A nanobody against an Actinidia Surfeit locus protein

The starting design is a nanobody (VHH) of 116 residues that sits against a Surfeit locus protein from Actinidia, using all three CDR loops and one face of its framework. All structures and outcomes described here come from computational prediction, and none has been measured in an experiment.

The target sequence, which may be one domain of the protein, is: MGKKGVKGGGATNDKEGKNLLGQPSFKELENGRFKCVEMGHEVPYHAKDLYANPKHCRLGLIDAAVARNQPPLNMFLPNPLSSSKLICKLTGDTVNKSEEHIWKHINGKTFLQYVREKGS

The starting nanobody is: EVQLVESGGGQVETGGSLRLSCQASGSISRLDDMAWFRQRPGKEREFVATINIRSGLTTYGSSVKGRFTISRDNAKSTVYLQMNSLKPEDTAVYYCYAYRGYDQSWGQGTQVTVSS

Modelled complex:
């Protein structure tokens, strides 16, 4: 039961937002190394999976999405006072900068009610 | 890089009003957002209000919603914060903030003091 417990979000959503932004994108370089498109780091082929999983990569993907105004992160400002937090442009709430907290916020009743009220 | 200068701070009685201005060194039409933050005595800076420059969408922190209004005047490259029904807990240094992609700028801050 728990293994199939897809009760909210679509079948393709990661569960509770842990992989909301997916994997970083890579460009293969002429020297056989790979460059992360979102953050600019170069890694050898064998390190791509190790690069993608650590918290610092997940935070970097969030920062890149916010800076690029990429949905759903287009609804957030960086919190200039705390690198660990974002400000929701719709509700004014401070949200922890993690994919799980972002997912919970944008699927929350408060956020969804603001979407209806601001009409857009 | 945009430079920001706040003005309009001062002392006011509880229940009073004050209007802050933030003038940018260039056109604000190319910014994504401008915002106000504040730092109350002994506290960390906190979000007050933001305005999306293109759409005009405004958002407020819960402690100021209904009392404060952020607005913009593109011709003057200025963003305003109209503060009504001021309370002693609104006493703070108010900072203007501008954001575009990876670039961000802060003003130097303006003091607002609300007396009982």
């Amino acid at each position: 039961m728990g293994k199939k417990g897809v009760k909210g979000g679509g079948a393709t959503n990661d569960k509770e937002g842990k992989n909301l932004l997916g994997q970083p994108s890579f460009k293969e370089l002429e020297n056989g190394r790979f460059k992360c498109v979102e953050m600019g780091h170069e890694v050898p082929y064998h390190a791509k999976d190790l690069y993608a999983n650590p918290k610092h990569c997940r935070l970097g993907l969030i920062d890149a999405a916010v800076a690029r105004n990429q949905p759903p992160l287009n609804m957030f400002l960086p919190n200039p006072l705390s690198s660990s937090k974002l400000i929701c442009k719709l509700t004014g709430d401070t949200v922890n900068k993690s994919e799980e907290h972002i997912w919970k916020h944008i699927n929350g009743k408060t956020f969804l009610q603001y979407v209806r009220e601001k009409g857009s | 890089e945009v430079q920001l200068v706040e003005s309009g701070g001062g002392q006011v009685e509880t229940g009073g009003s004050l209007r802050l201005s933030c003038q940018a060194s260039g056109s604000i039409s190319r910014l994504d957002d401008m915002a106000w933050f504040r730092q109350r005595p002994g506290k960390e800076r906190e979000f007050v209000a933001t305005i999306n420059i293109r759409s005009g969408l405004t958002t407020y922190g819960s402690s100021v919603k209904g009392r404060f209004t952020i607005s913009r005047d593109n011709a003057k490259s200025t963003v305003y914060l109209q503060m009504n029904s001021l309370k002693p807990e609104d006493t703070a240094v108010y900072y203007c903030y501008a954001y575009r992609g990876y670039d961000q700028s802060w003003g130097q801050g303006t003091q607002v003091t609300v007396s009982s």

Residues are numbered sequentially along each chain, not by an antibody scheme. The binder's framework residues F37, R45, F47 and W106, with Y97 of CDR3, cover a hydrophobic patch formed by target P80, L81 and I87. In CDR1, D33 lies against target L77 and forms a salt bridge with target K89. In CDR2, T59 rests on the target loop from K89 to T91 and hydrogen bonds to its backbone, while L57 and T58 meet target K118. Framework K65 hydrogen bonds to target Y114. In CDR3, Y99 lies on target L77 and P78 and hydrogen bonds to the backbone of target V66, and Y102 touches target A67. Each mutant is made from the best design so far, the incumbent, and compared with it.

The change L57G, in CDR2, leaves the ranking about level, and the incumbent stays. Leucine rests against target K118, whereas glycine has no side chain to offer. The mutant cannot be placed reliably on the target, so the tie says little about the worth of that contact.

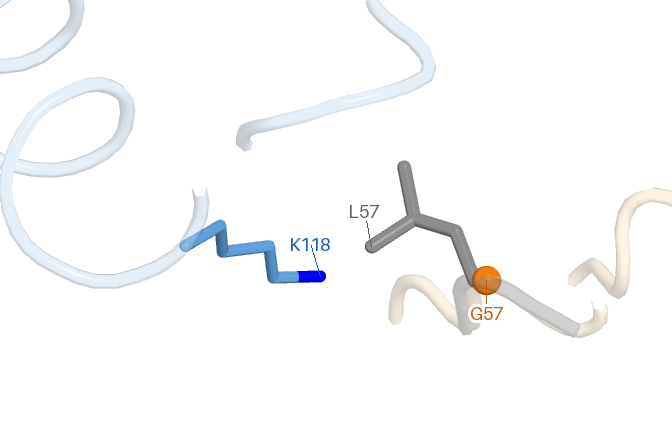
L57G is shown beside target K118, with the old side chain in gray, the new residue in orange and the target in blue. These views use one predicted model apiece and draw its polar contacts as dashes; some don't hold up in repeat predictions, and the text doesn't count them.

With D33Y in CDR1 and T58R in CDR2, the mutant ranks worse. Its pose is uncertain, but tyrosine cannot reproduce the salt bridge from D33 to target K89, and arginine brings a positive charge to a position that had a backbone hydrogen bond with target K118. Either change could be responsible.

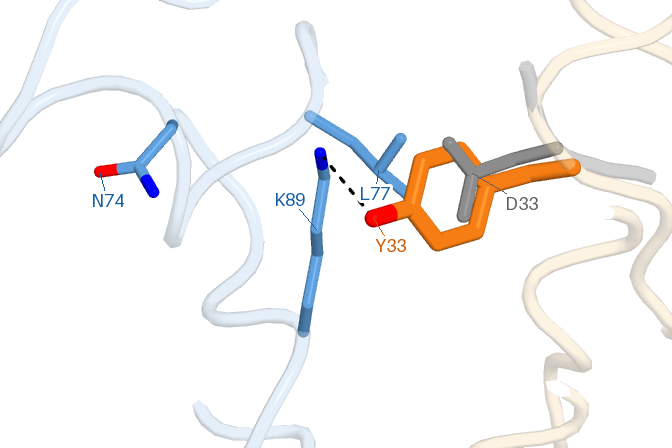
D33Y is drawn with target N74, L77 and K89.

G101I, in CDR3, ranks worse than the incumbent. The glycine only grazes target A67, and isoleucine adds bulk while restricting the loop's backbone. No dependable pose emerges for the mutant, so the contacts do not reveal the cause.

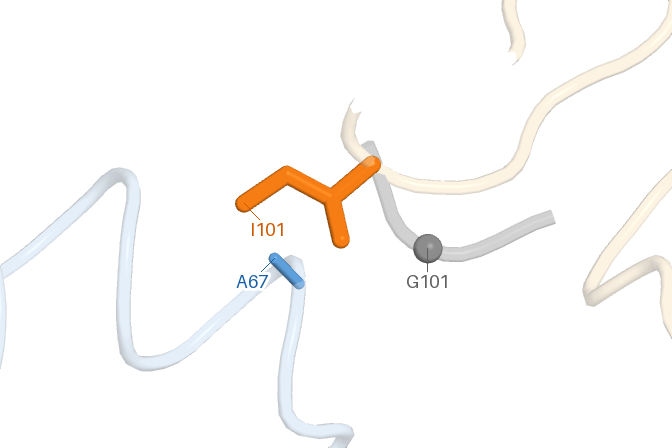
G101I appears next to target A67.

With T59S, in CDR2, the modelled interface improves greatly, and this mutant becomes the incumbent. Serine keeps the hydrogen bond to the backbone of target K89 and the contact with L90, but gives up threonine's packing against K89 and T91. Binder D33 and L57 now pack against target K89. One inference is that removing a methyl group, while keeping the hydroxyl, lets this particular design settle more closely around the lysine.

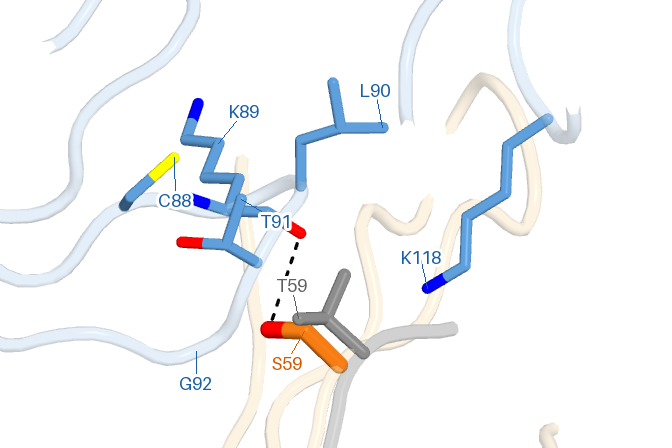
T59S is shown with target C88 to G92 and K118.

D33G, in CDR1, ranks far worse. The aspartate lies against target L77 and K89 and pairs with the lysine's charge; glycine supplies neither bulk nor charge, and the mutant has no well-defined pose. As a lone change, it suggests that the aspartate is an anchor, although added loop flexibility may also contribute.

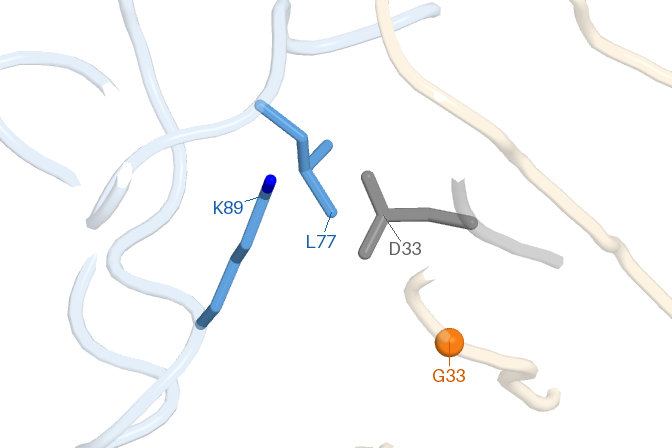
D33G is drawn with target L77 and K89.

When L57T and T58V are made together in CDR2, the modelled interface deteriorates sharply. In the incumbent, L57 lies on target K89 and L90, but the shorter, more polar threonine holds no lasting contact. Valine at 58 loses the backbone hydrogen bond with target K118 and only brushes K89, L90 and K118. The segment seems to loosen, though the two effects cannot be separated.

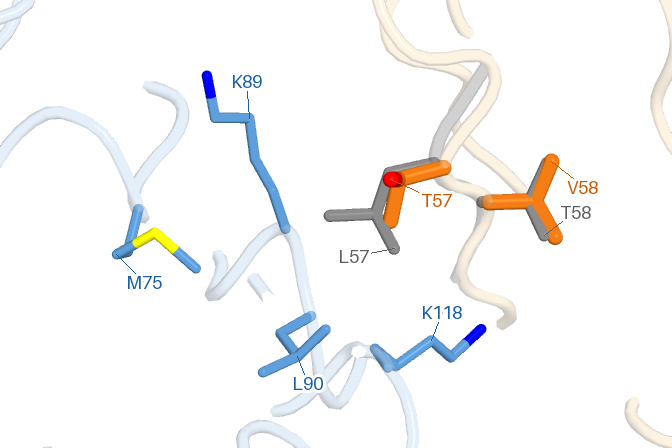
L57T and T58V are shown with target M75, K89, L90 and K118.

G101I, now made in the design carrying S59, ranks better and is carried forward. Isoleucine packs against target A67, which glycine scarcely reached, while binder Y102 loses its contact there. A nonpolar side chain suits the methyl group of this helical alanine. Since the same change ranked worse alongside T59, its benefit probably depends on how the rest of the binder is seated.

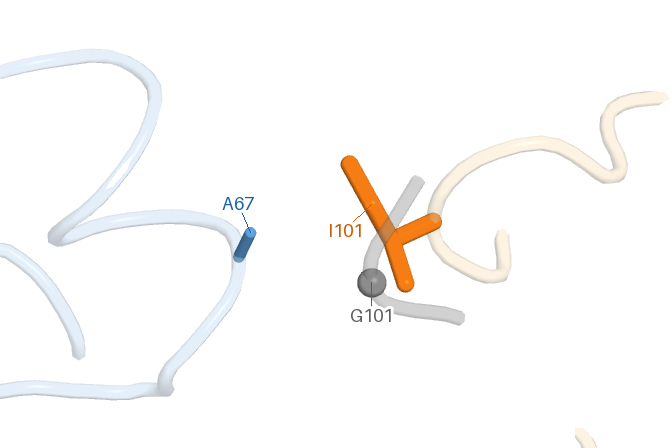
G101I is drawn beside target A67.

The mutant combining T58Y in CDR2 with Q104E in CDR3 ranks worse. Y58 makes a backbone hydrogen bond with target K118, which the incumbent's threonine only skims. E104 lightly touches target P80, where glutamine had no stable contact, and binder S59 gains a hydrogen bond to the backbone of target G92. These gains do not explain the decline. A charge beside the hydrophobic patch may be costly, but that change is not tested alone.

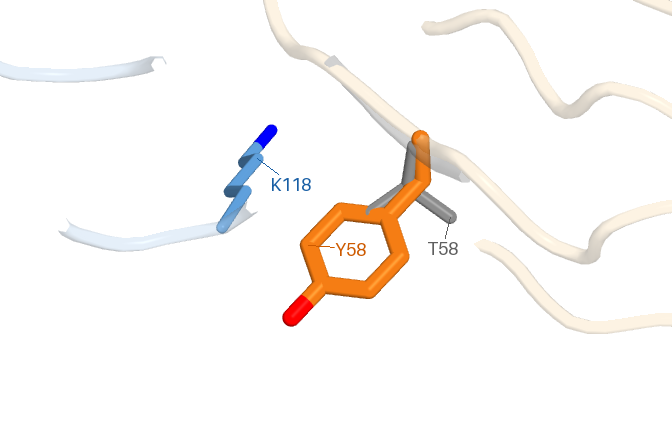
T58Y is shown with target K118.

Y99F, in CDR3, makes the modelled interface deteriorate markedly. Both rings lie on target L77 and P78, yet binder L57 loses its packing against target K89, and binder S59 loses the hydrogen bond it makes in the incumbent to the backbone of target C88. Only a hydroxyl has been removed, so that group may help to orient the whole binder. The local contacts do not show how, since the starting design's hydrogen bond to target V66 is not evident in the incumbent.

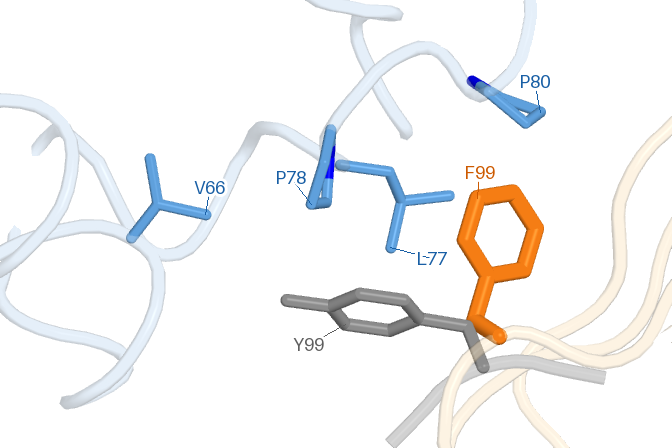
Y99F appears with target V66, L77, P78 and P80.

Together, the CDR2 changes L57E and S59T rank far worse. The incumbent's leucine lies against target K89 and K118, and its serine bonds to the backbone of target C88 and K89; the mutant has no reliable placement. Glutamate might seem a natural partner for lysines, but their long hydrocarbon stems can also suit leucine. The returning threonine may share the responsibility.

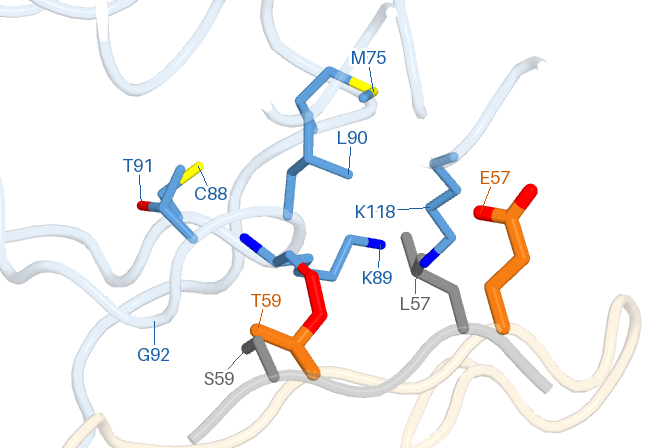
L57E and S59T are drawn with target M75, C88 to G92 and K118.

The CDR3 change Y99Q ranks far worse. Glutamine still reaches target L77 and P78, but the hydrogen bond from binder S59 to target C88 disappears, as does the packing of binder I101 on target A67. Neither a plain ring nor a flexible polar chain replaces tyrosine, which suggests that the position needs ring and hydroxyl together.

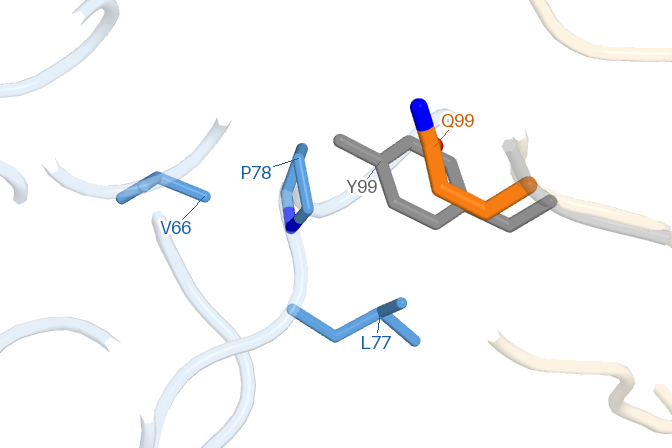
Y99Q is shown with target V66, L77 and P78.

With I101N, in CDR3, the modelled interface deteriorates. Asparagine makes only glancing contact with target A67, against which isoleucine packed. Binder Y102 moves onto target D63 and A67, and binder Y97 onto target L77, without making up the difference. In this setting, a nonpolar side chain at 101 appears the better partner for the alanine.

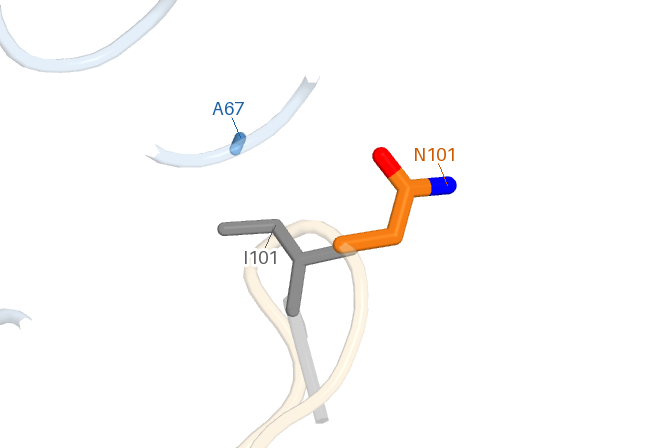
I101N is drawn next to target A67.

A mutant carrying D33L in CDR1 and N52T in CDR2 ranks far worse. Its position on the target is unresolved. Leucine could in principle preserve the contact with target L77, but not the salt bridge with K89, a residue that binder N52 hardly touches. Loss of the charge is the likelier cause, in keeping with the other replacements of D33, although N52T is not excluded.

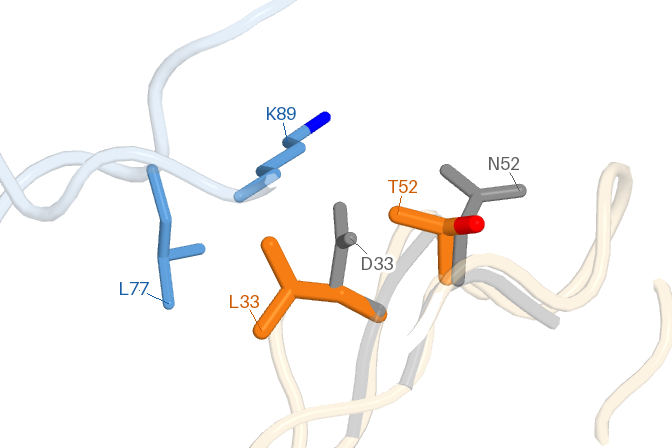
D33L and N52T are shown with target L77 and K89, with the mutant laid onto the incumbent's pose.

With N52D and T58Y, both in CDR2, the modelled interface improves, and both changes pass into the new incumbent. D52 packs against target K89 and forms a salt bridge with it, replacing asparagine's faint contact. Y58 exchanges threonine's light contacts for a backbone hydrogen bond with target K118. Binder R54 now rests on target N69 and hydrogen bonds to it, though it also approaches the like charge of K89. A further carboxylate at that lysine is a plausible source of the gain, especially as T58Y ranked worse when paired with Q104E, but neither change is isolated.

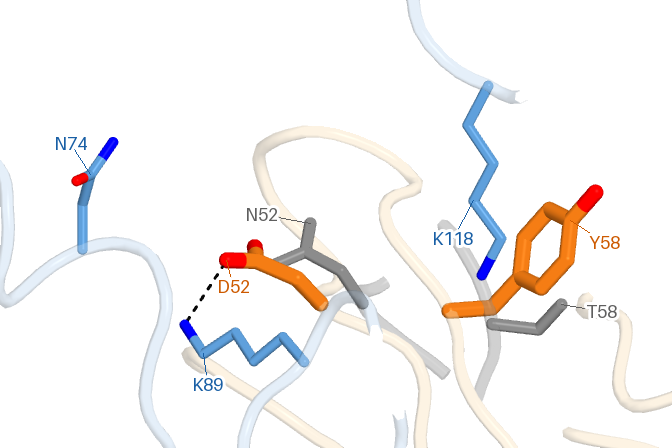
N52D and T58Y are drawn with target N74, K89 and K118.

S59T, in CDR2, ranks about the same, and serine is retained. Serine bonds to the backbone of target C88, K89 and G92, whereas threonine bonds to that of L90 and G92, and both pack along the loop. The large earlier advantage of serine therefore depends on context: with the present neighbours, the methyl group seems to be accommodated through a shifted set of hydrogen bonds.

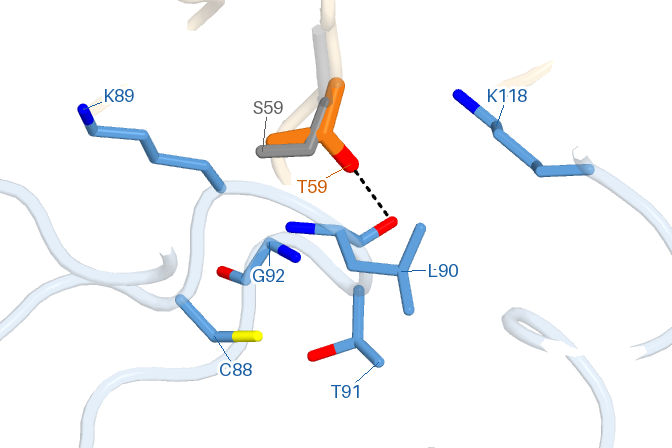
S59T appears with target C88 to G92 and K118.

S59N in CDR2, combined with Y97M in CDR3, ranks far worse. Asparagine puts a larger amide where a small hydroxyl fitted against the target backbone, and methionine removes an aromatic ring from target P80. Either could disturb the fit, but without a trustworthy pose the cause remains open.

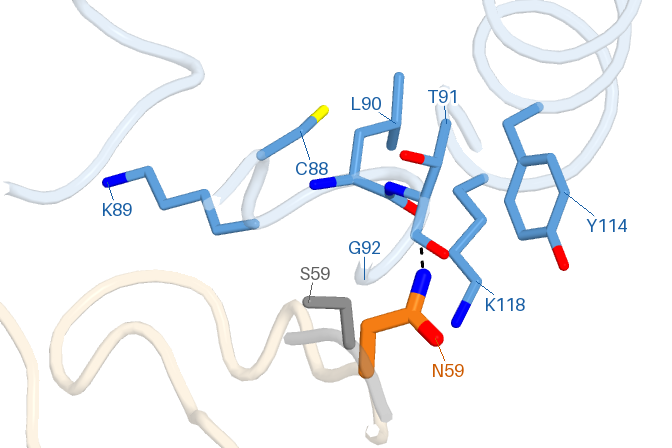
S59N is shown with target C88 to G92, Y114 and K118.

The best design overall carries N52D, T58Y, T59S and G101I. It ranks far better than the starting design, and its interface is predicted with confidence.

Its sequence is: EVQLVESGGGQVETGGSLRLSCQASGSISRLDDMAWFRQRPGKEREFVATIDIRSGLYSYGSSVKGRFTISRDNAKSTVYLQMNSLKPEDTAVYYCYAYRIYDQSWGQGTQVTVSS

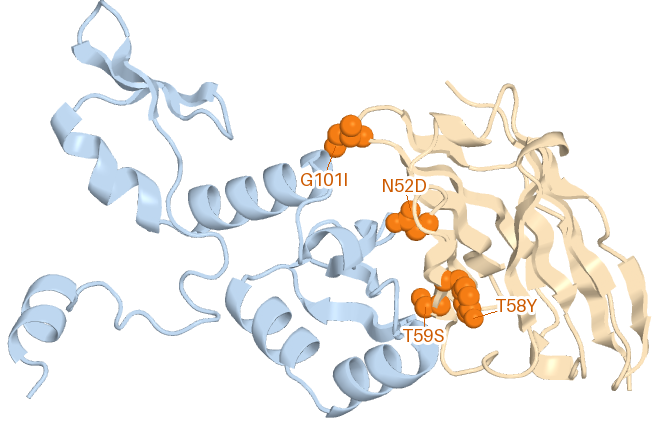
The whole final complex is shown with the target in pale blue, the binder in pale orange and the side chains that differ from the start as orange spheres.

The predictions favor a binder organized around target K89 and its loop. Aspartates at binder positions 33 and 52 pair with the lysine, L57 lies against it and against target M75 and L90, and a small hydroxyl side chain at 59 bonds to the target backbone. Serine is the safer choice there, with threonine matching it only in the design that carries D52, Y58 and I101. Position 58 meets target K118 through a backbone hydrogen bond, so a specific need for tyrosine is not established.

Elsewhere, the predictions favor tyrosine at binder position 99, over target L77 and P78, and, once S59 is present, a nonpolar isoleucine at 101 against target A67. Binder F37, R45, F47, Y97 and W106 cover the target's P80, L81 and I87 patch in both the starting and the best design, although none is varied alone. The clearest things to avoid, for predicted binding, are removing the carboxylate at 33 and replacing Y99, even with phenylalanine. Asparagine at 101 is also disfavored, as are, on the weaker evidence of paired changes, polar or acidic residues at 57 and a larger side chain at 59.